Mutating an antibody Fv against ribonuclease VapC

The target is ribonuclease VapC from Actinomycetales bacterium mxb001.

Target sequence: MIVPDVNLLLYAMNYDSDQHEAAWTWWESAQHGPERIGLAWSVITAYIRLTTSPVVMPRPLSVEQATADARSWTESPLTDMLVPGSEHLHVMERLLDEAGNGGELTSDAHLAALAMENAGTVFSTDHDFARFPSIRWVNPLDR

Starting Fv, numbered sequentially along each chain: VH: EVQLQESGPSLVKPSQTLSLTCSVTGDSSTNDKWNWIRKFPGNKLEYMGYIFRRDQTRYNPSLESRISITRDTSKNQYYLQLNSVTTEDTATYFCARLSGYIAAFYWGQGTTLTVSS VL: QAVVTQESALTTSPGETVTLTCRSSTGAVTNNNFANWVQEKPDHLFTGLIGGTNKRAPGVPARFSGSLIGDKAALTITGAQTEDEAIYFCALWLNKIYVFGGGTKLTVL

A model of the two together, with the target as the first chain:
């Protein structure tokens, strides 16, 4: 199961990024299977927030445009929407303990925990996922 | 399967605007890049630019002051305009689809356009 | 300005293996240059062969393969056929556009 982080989705949909071409080809390929995609609602909400922000985006999307992107992913037959299990907080606590820190890593630990609960791999350009040795993490844009 | 067909005039006078249409038939993805590429009489290819979802465009810097790529999704067509043409713009013009999944260009048939008095 | 360089001409024989190369003036060619290979036959018949370095387009014969060899992109034709006589262009993704090479004329005798 492919569990994408928001940074890859931002790069894939925003052609201004230096990483766009690589992220676009990766994300298009992932959406053609055969592996299933696990989407976290935290990733979807981050996508909508970041793409509609004039502080973050040189050309912000409208809410309609951002939600249309999200809908194309959430409605895909290859997509599973990931929800925390009953042990989710315990999994997060273990991951944050492995990293030896909280703060900015808390959202990363949430995504990592969702991936662990679903036997998934986190796909992200954020090297902070290396701080969670118990998870599978791949940067698909690595050379 | 996607098919691409270029159309437009075969002759344009210097200083005028060149305008071409690419008609797309078959399945098309909103996430594909829809390109224009031209071949000069010296067997040289030049990438001109593309249009992507939400009419995002990227142009070859050498053409950026003169080029416009636009789209009409209701007609399954995308367009090339090149302003202030010279005889050096005489070429065969191709539209081409690029998908992130396959990553190879899928070429149209090409249309020859001559810039001459 | 980035320049993409190819051999101007190569000659091979039916059944032989031939390799065409594609070099960038900006440095070593990597997978992030998304090397593209295109075949031109008479009457402006352009066929995309390879994209993303090594991904063969649907319907392209298996004798065509793409790779990175040293600092270059490469197109290898394993067991060349007489109908493979054509001009072969490479394109590299450089500075957010594709840049085409000058083309290699392949003669099959």
């Amino acid at each position: 199961m492919i569990v994408p982080d928001v940074n890859l989705l931002l790069y894939a949909m925003n052609y201004d990024s230096d990483q766009h071409e690589a992220a676009w080809t990766w994300w298009e390929s992932a959406q053609h299977g055969p592996e299933r995609i696990g989407l976290a609602w935290s990733v979807i909400t981050a996508y909508i927030r970041l793409t509609t922000s004039p502080v973050v985006m040189p050309r912000p999307l409208s809410v309609e445009q951002a939600t249309a992107d999200a809908r194309s992913w959430t409605e895909s037959p290859l997509t599973d929407m990931l929800v925390p299990g009953s042990e989710h907080l315990h999994v997060m606590e273990r991951l944050l303990d492995e990293a030896g820190n909280g703060g900015e890593l808390t959202s990363d630990a949430h995504l990592a925990a969702l991936a662990m609960e679903n036997a998934g791999t986190v796909f992200s350009t954020d090297h902070d996922f290396a701080r969670f040795p118990s998870i599978r993490w791949v940067n698909p844009l690595d050379r | 399967e996607v098919q691409l067909q270029e159309s437009g005039p075969s002759l344009v006078k210097p200083s005028q605007t060149l305008s071409l249409t690419c008609s797309v038939t078959g399945d098309s993805s909103t996430n594909d890049k829809w390109n224009w590429i031209r071949k000069f009489p010296g067997n040289k290819l030049e990438y001109m630019g593309y249009i992507f979802r939400r009419d995002q465009t990227r142009y070859n810097p050498s053409l950026e002051s003169r080029i416009s790529i636009t789209r009409d999704t209701s007609k399954n067509q995308y367009y090339l305009q090149l302003n202030s043409v010279t005889t050096e713009d005489t070429a065969t013009y191709f539209c081409a689809r690029l998908s992130g999944y396959i990553a190879a260009f899928y070429w149209g048939q090409g249309t020859t356009l001559t810039v001459s008095s | 300005q980035a320049v993409v360089t190819q051999e101007s001409a190569l000659t091979t024989s039916p059944g032989e293996t031939v390799t065409l190369t594609c070099r960038s003036s900006t440095g070593a060619v990597t997978n992030n240059n998304f090397a593209n290979w295109v075949q031109e036959k008479p009457d402006h018949l352009f066929t995309g062969l390879i994209g993303g370095t090594n991904k063969r387009a649907p319907g392209v014969p298996a004798r065509f393969s793409g790779s990175l060899i040293g600092d270059k992109a490469a197109l290898t034709i394993t067991g060349a056929q007489t109908e493979d006589e054509a001009i072969y262009f490479c394109a590299l993704w450089l500075n957010k556009i594709y840049v085409f090479g000058g083309g290699t004329k392949l003669t099959v005798l």

All structures and binding outcomes here were predicted by computation, and none has been measured.

For this binder, heavy N31S, in CDR-H1, was predicted to be binding-neutral. Serine kept the asparagine's backbone hydrogen bond to target W24 and added a hydrogen bond to target E28, apparently to little benefit. The starting design remained the running best.

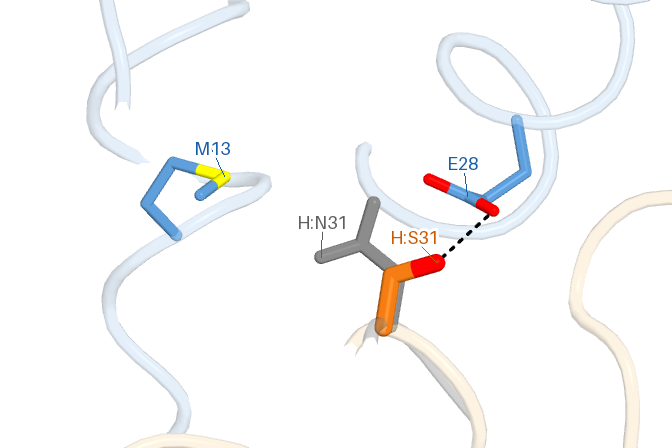
Heavy N31S near target M13 and E28, with the old side chain gray, the new one orange and target residues blue. The close-ups each come from a single predicted structure, whose polar contacts are dashed; the text follows the consensus of the predictions, so the two can differ.

The heavy K33A variant was predicted to bind far more weakly than the running best. This CDR-H1 lysine had hydrogen-bonded to target H20, formed a salt bridge with E21 and lain against W24. Alanine has neither the charge nor the reach for that, which may explain why no reliable complex emerged. The lysine stayed.

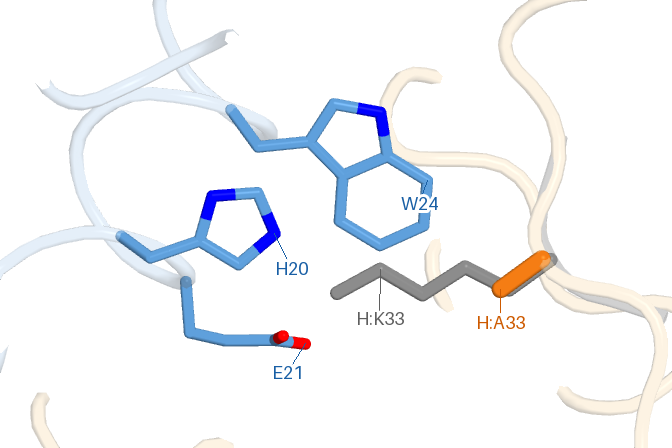
Heavy K33A with target H20, E21 and W24.

After heavy N31W, the binder was expected to hold the target more tightly. The backbone hydrogen bond to target W24 survived, and the indole now nestled against target A12, M13, E28 and W73, suggesting that it filled a partly hydrophobic patch that asparagine had left unused. Elsewhere, heavy R58 gained a salt bridge with target D16, and heavy R53 left target M13. This variant became the running best.

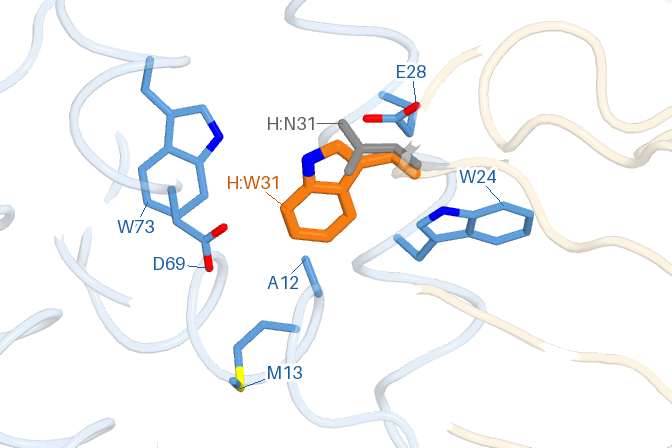
Heavy N31W among target A12, M13, W24, E28, D69 and W73.

Heavy R54Y + heavy Y101P + light N32D was predicted to help binding. In CDR-H2, tyrosine kept the arginine's contacts with target L61 and Q65, traded the D69 salt bridge for a hydrogen bond, and added packing against M13 and D69. In CDR-H3, proline met target E28, S29 and H32, as tyrosine had. In CDR-L1, residue 32 went from grazing target A22 to grazing R143. Position 54 changed its contacts most, but the gain cannot be assigned to any one mutation. All three were carried forward.

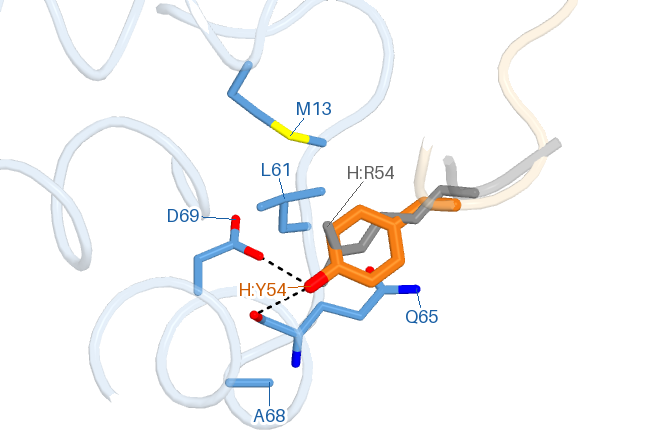
Heavy R54Y with target M13, L61, Q65, A68 and D69.

Against this running best, the heavy R58Y variant had weaker predicted binding. The CDR-H2 arginine had rested on target Y15, hydrogen-bonded to its backbone and paired with D16. Tyrosine made no lasting contact, so a ring seemed a poor substitute for a long, positive side chain beside this acidic loop. It was not kept.

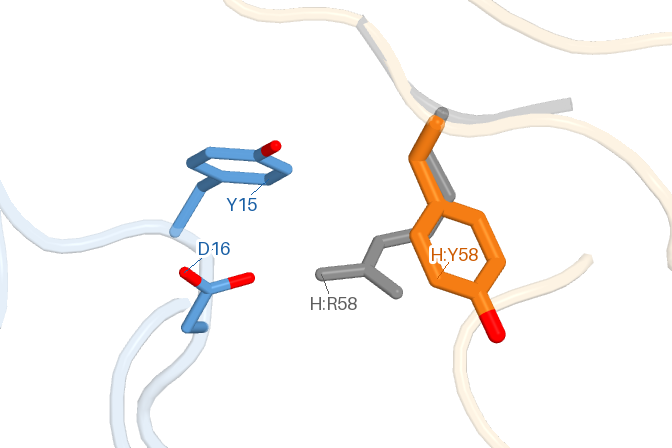
Heavy R58Y beside target Y15 and D16.

After heavy R58E, the modelled hold on the target was looser than that of the running best. Glutamate gave up the arginine's contacts and placed a negative charge near target D16. Heavy T57 also lost its hydrogen bond to target Y15, and light K96 its salt bridge with target D18. Since neutral tyrosine had also cost predicted binding, losing arginine probably mattered apart from any repulsion. Heavy R58 stayed.

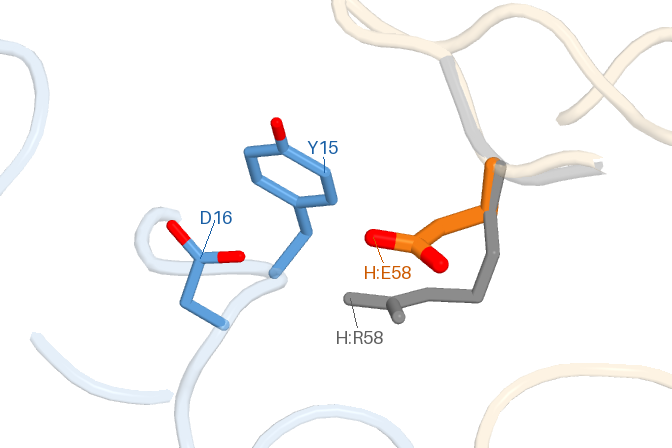
Heavy R58E beside target Y15 and D16.

Heavy G100H, in CDR-H3, was predicted to hinder binding severely. Glycine had only brushed target W24, T25 and E28. Histidine hydrogen-bonded to the backbone of target E28 and S29 and pressed against both and H32, but heavy P101 lost S29 and H32, and heavy F52 lost target Y15. The new side chain may have crowded the loop against the helix, or the loop may need glycine's flexibility. Glycine was retained.

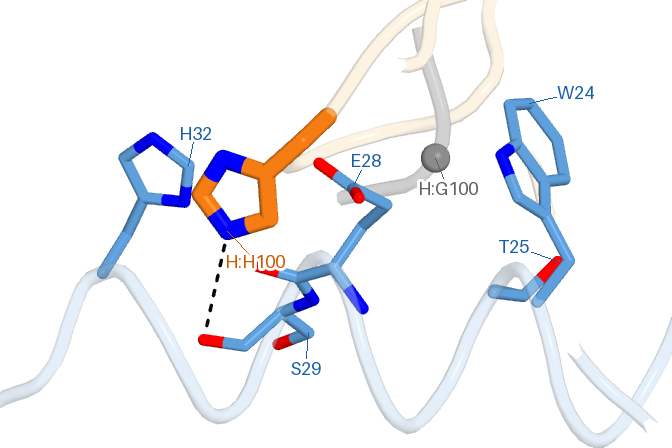
Heavy G100H with target W24, T25, E28, S29 and H32.

The heavy F52M variant was computed to bind much more weakly than the running best. The CDR-H2 phenylalanine had sat among target Y15, H20 and W24, whereas methionine reached only H20. A flat, rigid ring probably fits this aromatic cluster better than a flexible chain does, even a hydrophobic one. The mutation was dropped.

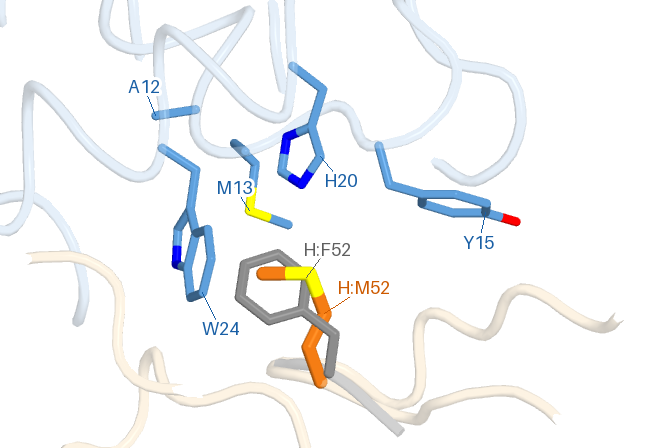
Heavy F52M among target A12, M13, Y15, H20 and W24.

After heavy Y54K, the predicted hold was far looser, and the binder found no dependable placement. Tyrosine had covered target M13, L61, Q65 and D69, with hydrogen bonds to D69 and the Q65 backbone. Positive charge alone is an unlikely cause, because arginine had occupied this site earlier. Lysine may instead lack the broad, flat group that tyrosine and arginine both offer. Tyrosine stayed.

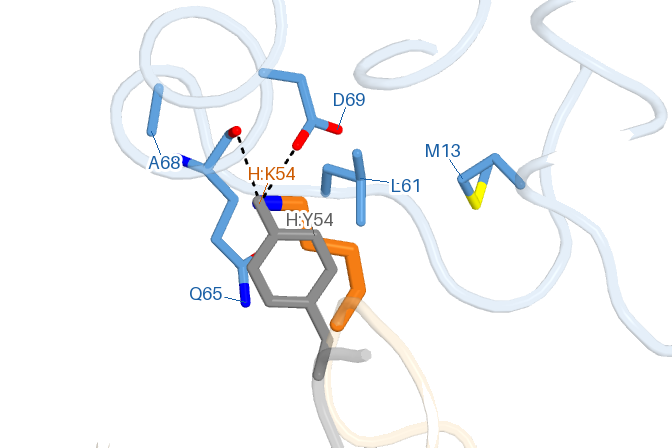
Heavy Y54K with target M13, L61, Q65, A68 and D69.

For this binder, heavy P101V made essentially no difference to predicted binding. Valine kept proline's contacts with target E28 and H32 but not S29, suggesting that a compact nonpolar residue sufficed here without proline's ring. The running best was unchanged.

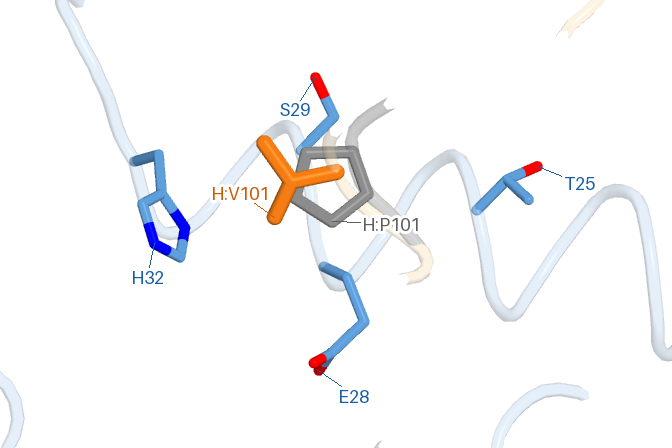
Heavy P101V near target T25, E28, S29 and H32.

The heavy R53G + R58D + G100Y variant was predicted to bind far more weakly, and it gave no trustworthy complex. It removed the salt bridges from heavy R53, in CDR-H2, to target D69 and from heavy R58 to target D16, and put a large ring where glycine had skimmed the helix. The last two changes echoed earlier setbacks, but the three effects could not be separated. None was kept.

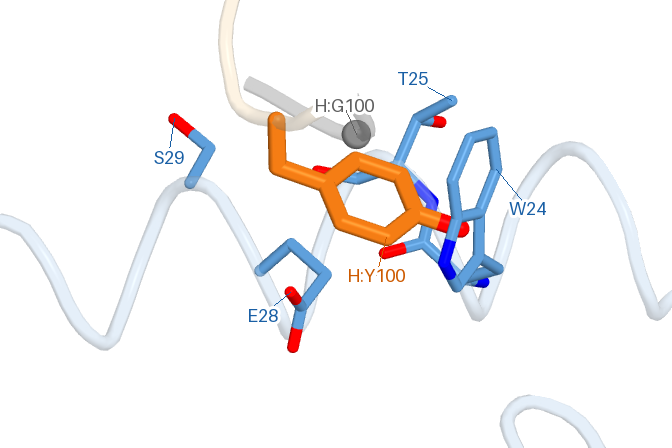
Heavy G100Y with target W24, T25, E28 and S29, the variant laid onto the earlier design's pose.

After heavy D32N, in CDR-H1, the binder was expected to hold on about as tightly as the running best. Aspartate had sat near the like-charged target E28, while asparagine merely grazed W24. Any relief from repulsion may have been small, or offset by packing lost at heavy W31, F52 and Y54. Aspartate remained.

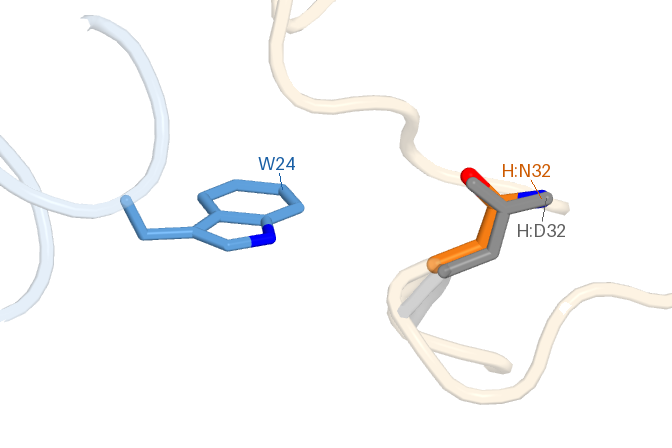
Heavy D32N near target W24.

Heavy W31T hindered binding in the prediction. Threonine kept the backbone hydrogen bond to target W24 and, like serine, bonded to E28, but it gave up tryptophan's packing on target M13, E28, D69 and W73. This supported the idea that the position rewards buried surface more than an extra polar bond. Tryptophan stayed.

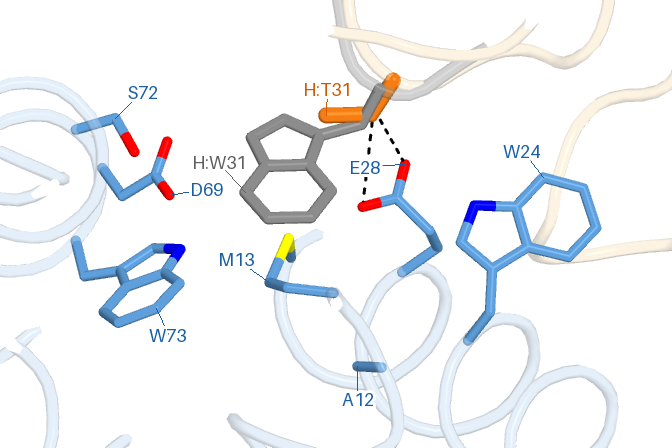
Heavy W31T among target A12, M13, W24, E28, D69, S72 and W73.

The heavy Y50I variant, altered in CDR-H2, was predicted to bind more tightly than the running best. Both side chains touched target Y15, so the direct contact did not explain the gain. Around it, heavy K33 reached target Y15, heavy F52 reached M13 and heavy W31 hydrogen-bonded to S72, while heavy Y54, T57 and L98 lost contacts with target M13, Y15 and W24, respectively. The smaller residue may have let its neighbours settle better. This variant became the running best.

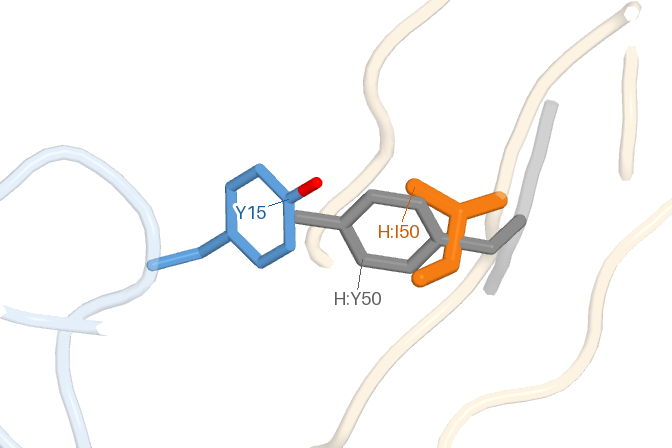
Heavy Y50I beside target Y15.

After heavy Y54D + heavy P101F + light F34L, the computed hold was far looser, with no convincing bound arrangement. Aspartate replaced the tyrosine beside target D69, where repulsion was plausible. Phenylalanine added bulk where proline had met target E28, S29 and H32, and leucine replaced the CDR-L1 ring that had lain on target E21 and A22. No single mutation could be blamed, and all were discarded.

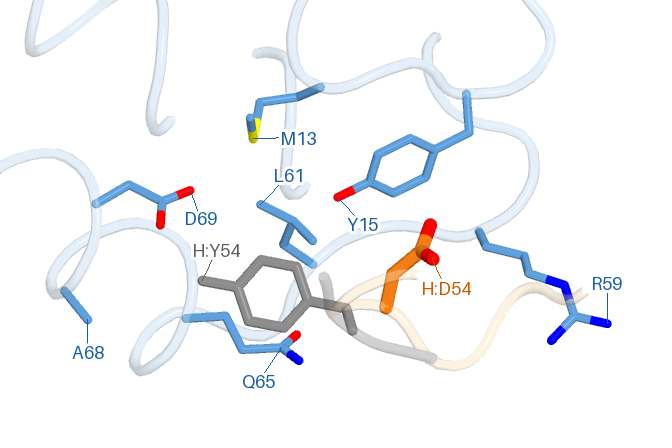
Heavy Y54D with target M13, Y15, R59, L61, Q65, A68 and D69.

For this binder, heavy W31K was predicted to hinder binding. Only the backbone hydrogen bond to target W24 remained, without tryptophan's packing or its bond to target S72. Lysine formed no salt bridge with nearby target E28 or D69, so length and charge did not appear to replace the indole's surface. Tryptophan was kept.

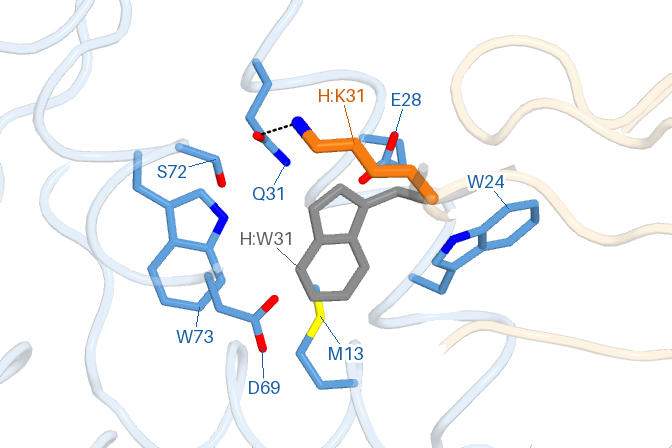
Heavy W31K among target M13, W24, E28, Q31, D69, S72 and W73.

The heavy F52Y variant and the running best were predicted to bind about equally. Tyrosine preserved the packing on target M13, Y15, H20 and W24 and added a hydrogen bond to the A12 backbone. Together with the methionine result, this suggested that the ring was what counted. Phenylalanine stayed.

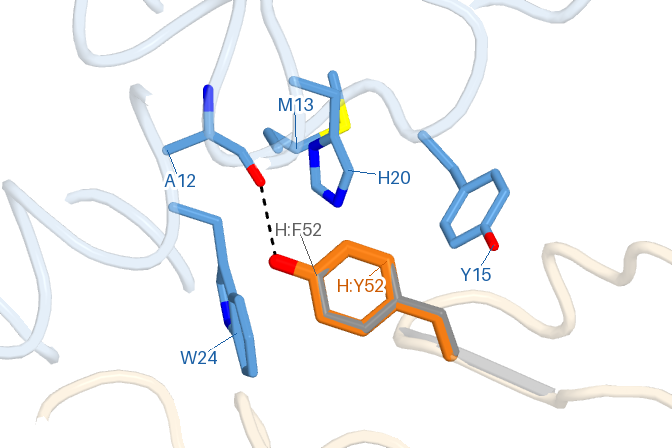
Heavy F52Y among target A12, M13, Y15, H20 and W24.

The best design overall carried heavy N31W + heavy Y50I + heavy R54Y + heavy Y101P + light N32D. It was predicted to bind far better than the starting Fv, with a confidently modelled interface.

Final sequence: VH: EVQLQESGPSLVKPSQTLSLTCSVTGDSSTWDKWNWIRKFPGNKLEYMGIIFRYDQTRYNPSLESRISITRDTSKNQYYLQLNSVTTEDTATYFCARLSGPIAAFYWGQGTTLTVSS VL: QAVVTQESALTTSPGETVTLTCRSSTGAVTNDNFANWVQEKPDHLFTGLIGGTNKRAPGVPARFSGSLIGDKAALTITGAQTEDEAIYFCALWLNKIYVFGGGTKLTVL

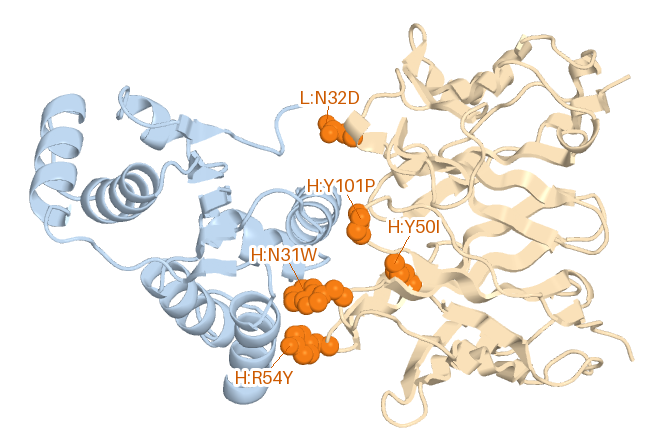
The whole final complex, with the target pale blue, the binder pale orange and side chains that differ from the start as orange spheres.

Against VapC, the predictions favor aromatic packing supported by positive charges. They favor tryptophan at heavy 31 against target M13 and W73, and phenylalanine or tyrosine at heavy 52 among target Y15, H20 and W24. Tyrosine suits heavy 54 beside target L61, Q65 and D69, though its gain was never isolated. Heavy K33 and R58 are worth keeping for target E21 and D16. Heavy R53 and light K96 also pair with acids, target D69 and D18, and light F34 and W93 lie on target E21, but none was tested alone.

The predictions also favor isoleucine over tyrosine at heavy 50, glycine at heavy 100, and proline or valine at heavy 101. They argue against small polar residues at heavy 31, flexible chains in place of the rings at heavy 31, 52 and 54, removing the positive side chains at heavy 33 and 58, and adding bulk at heavy 100.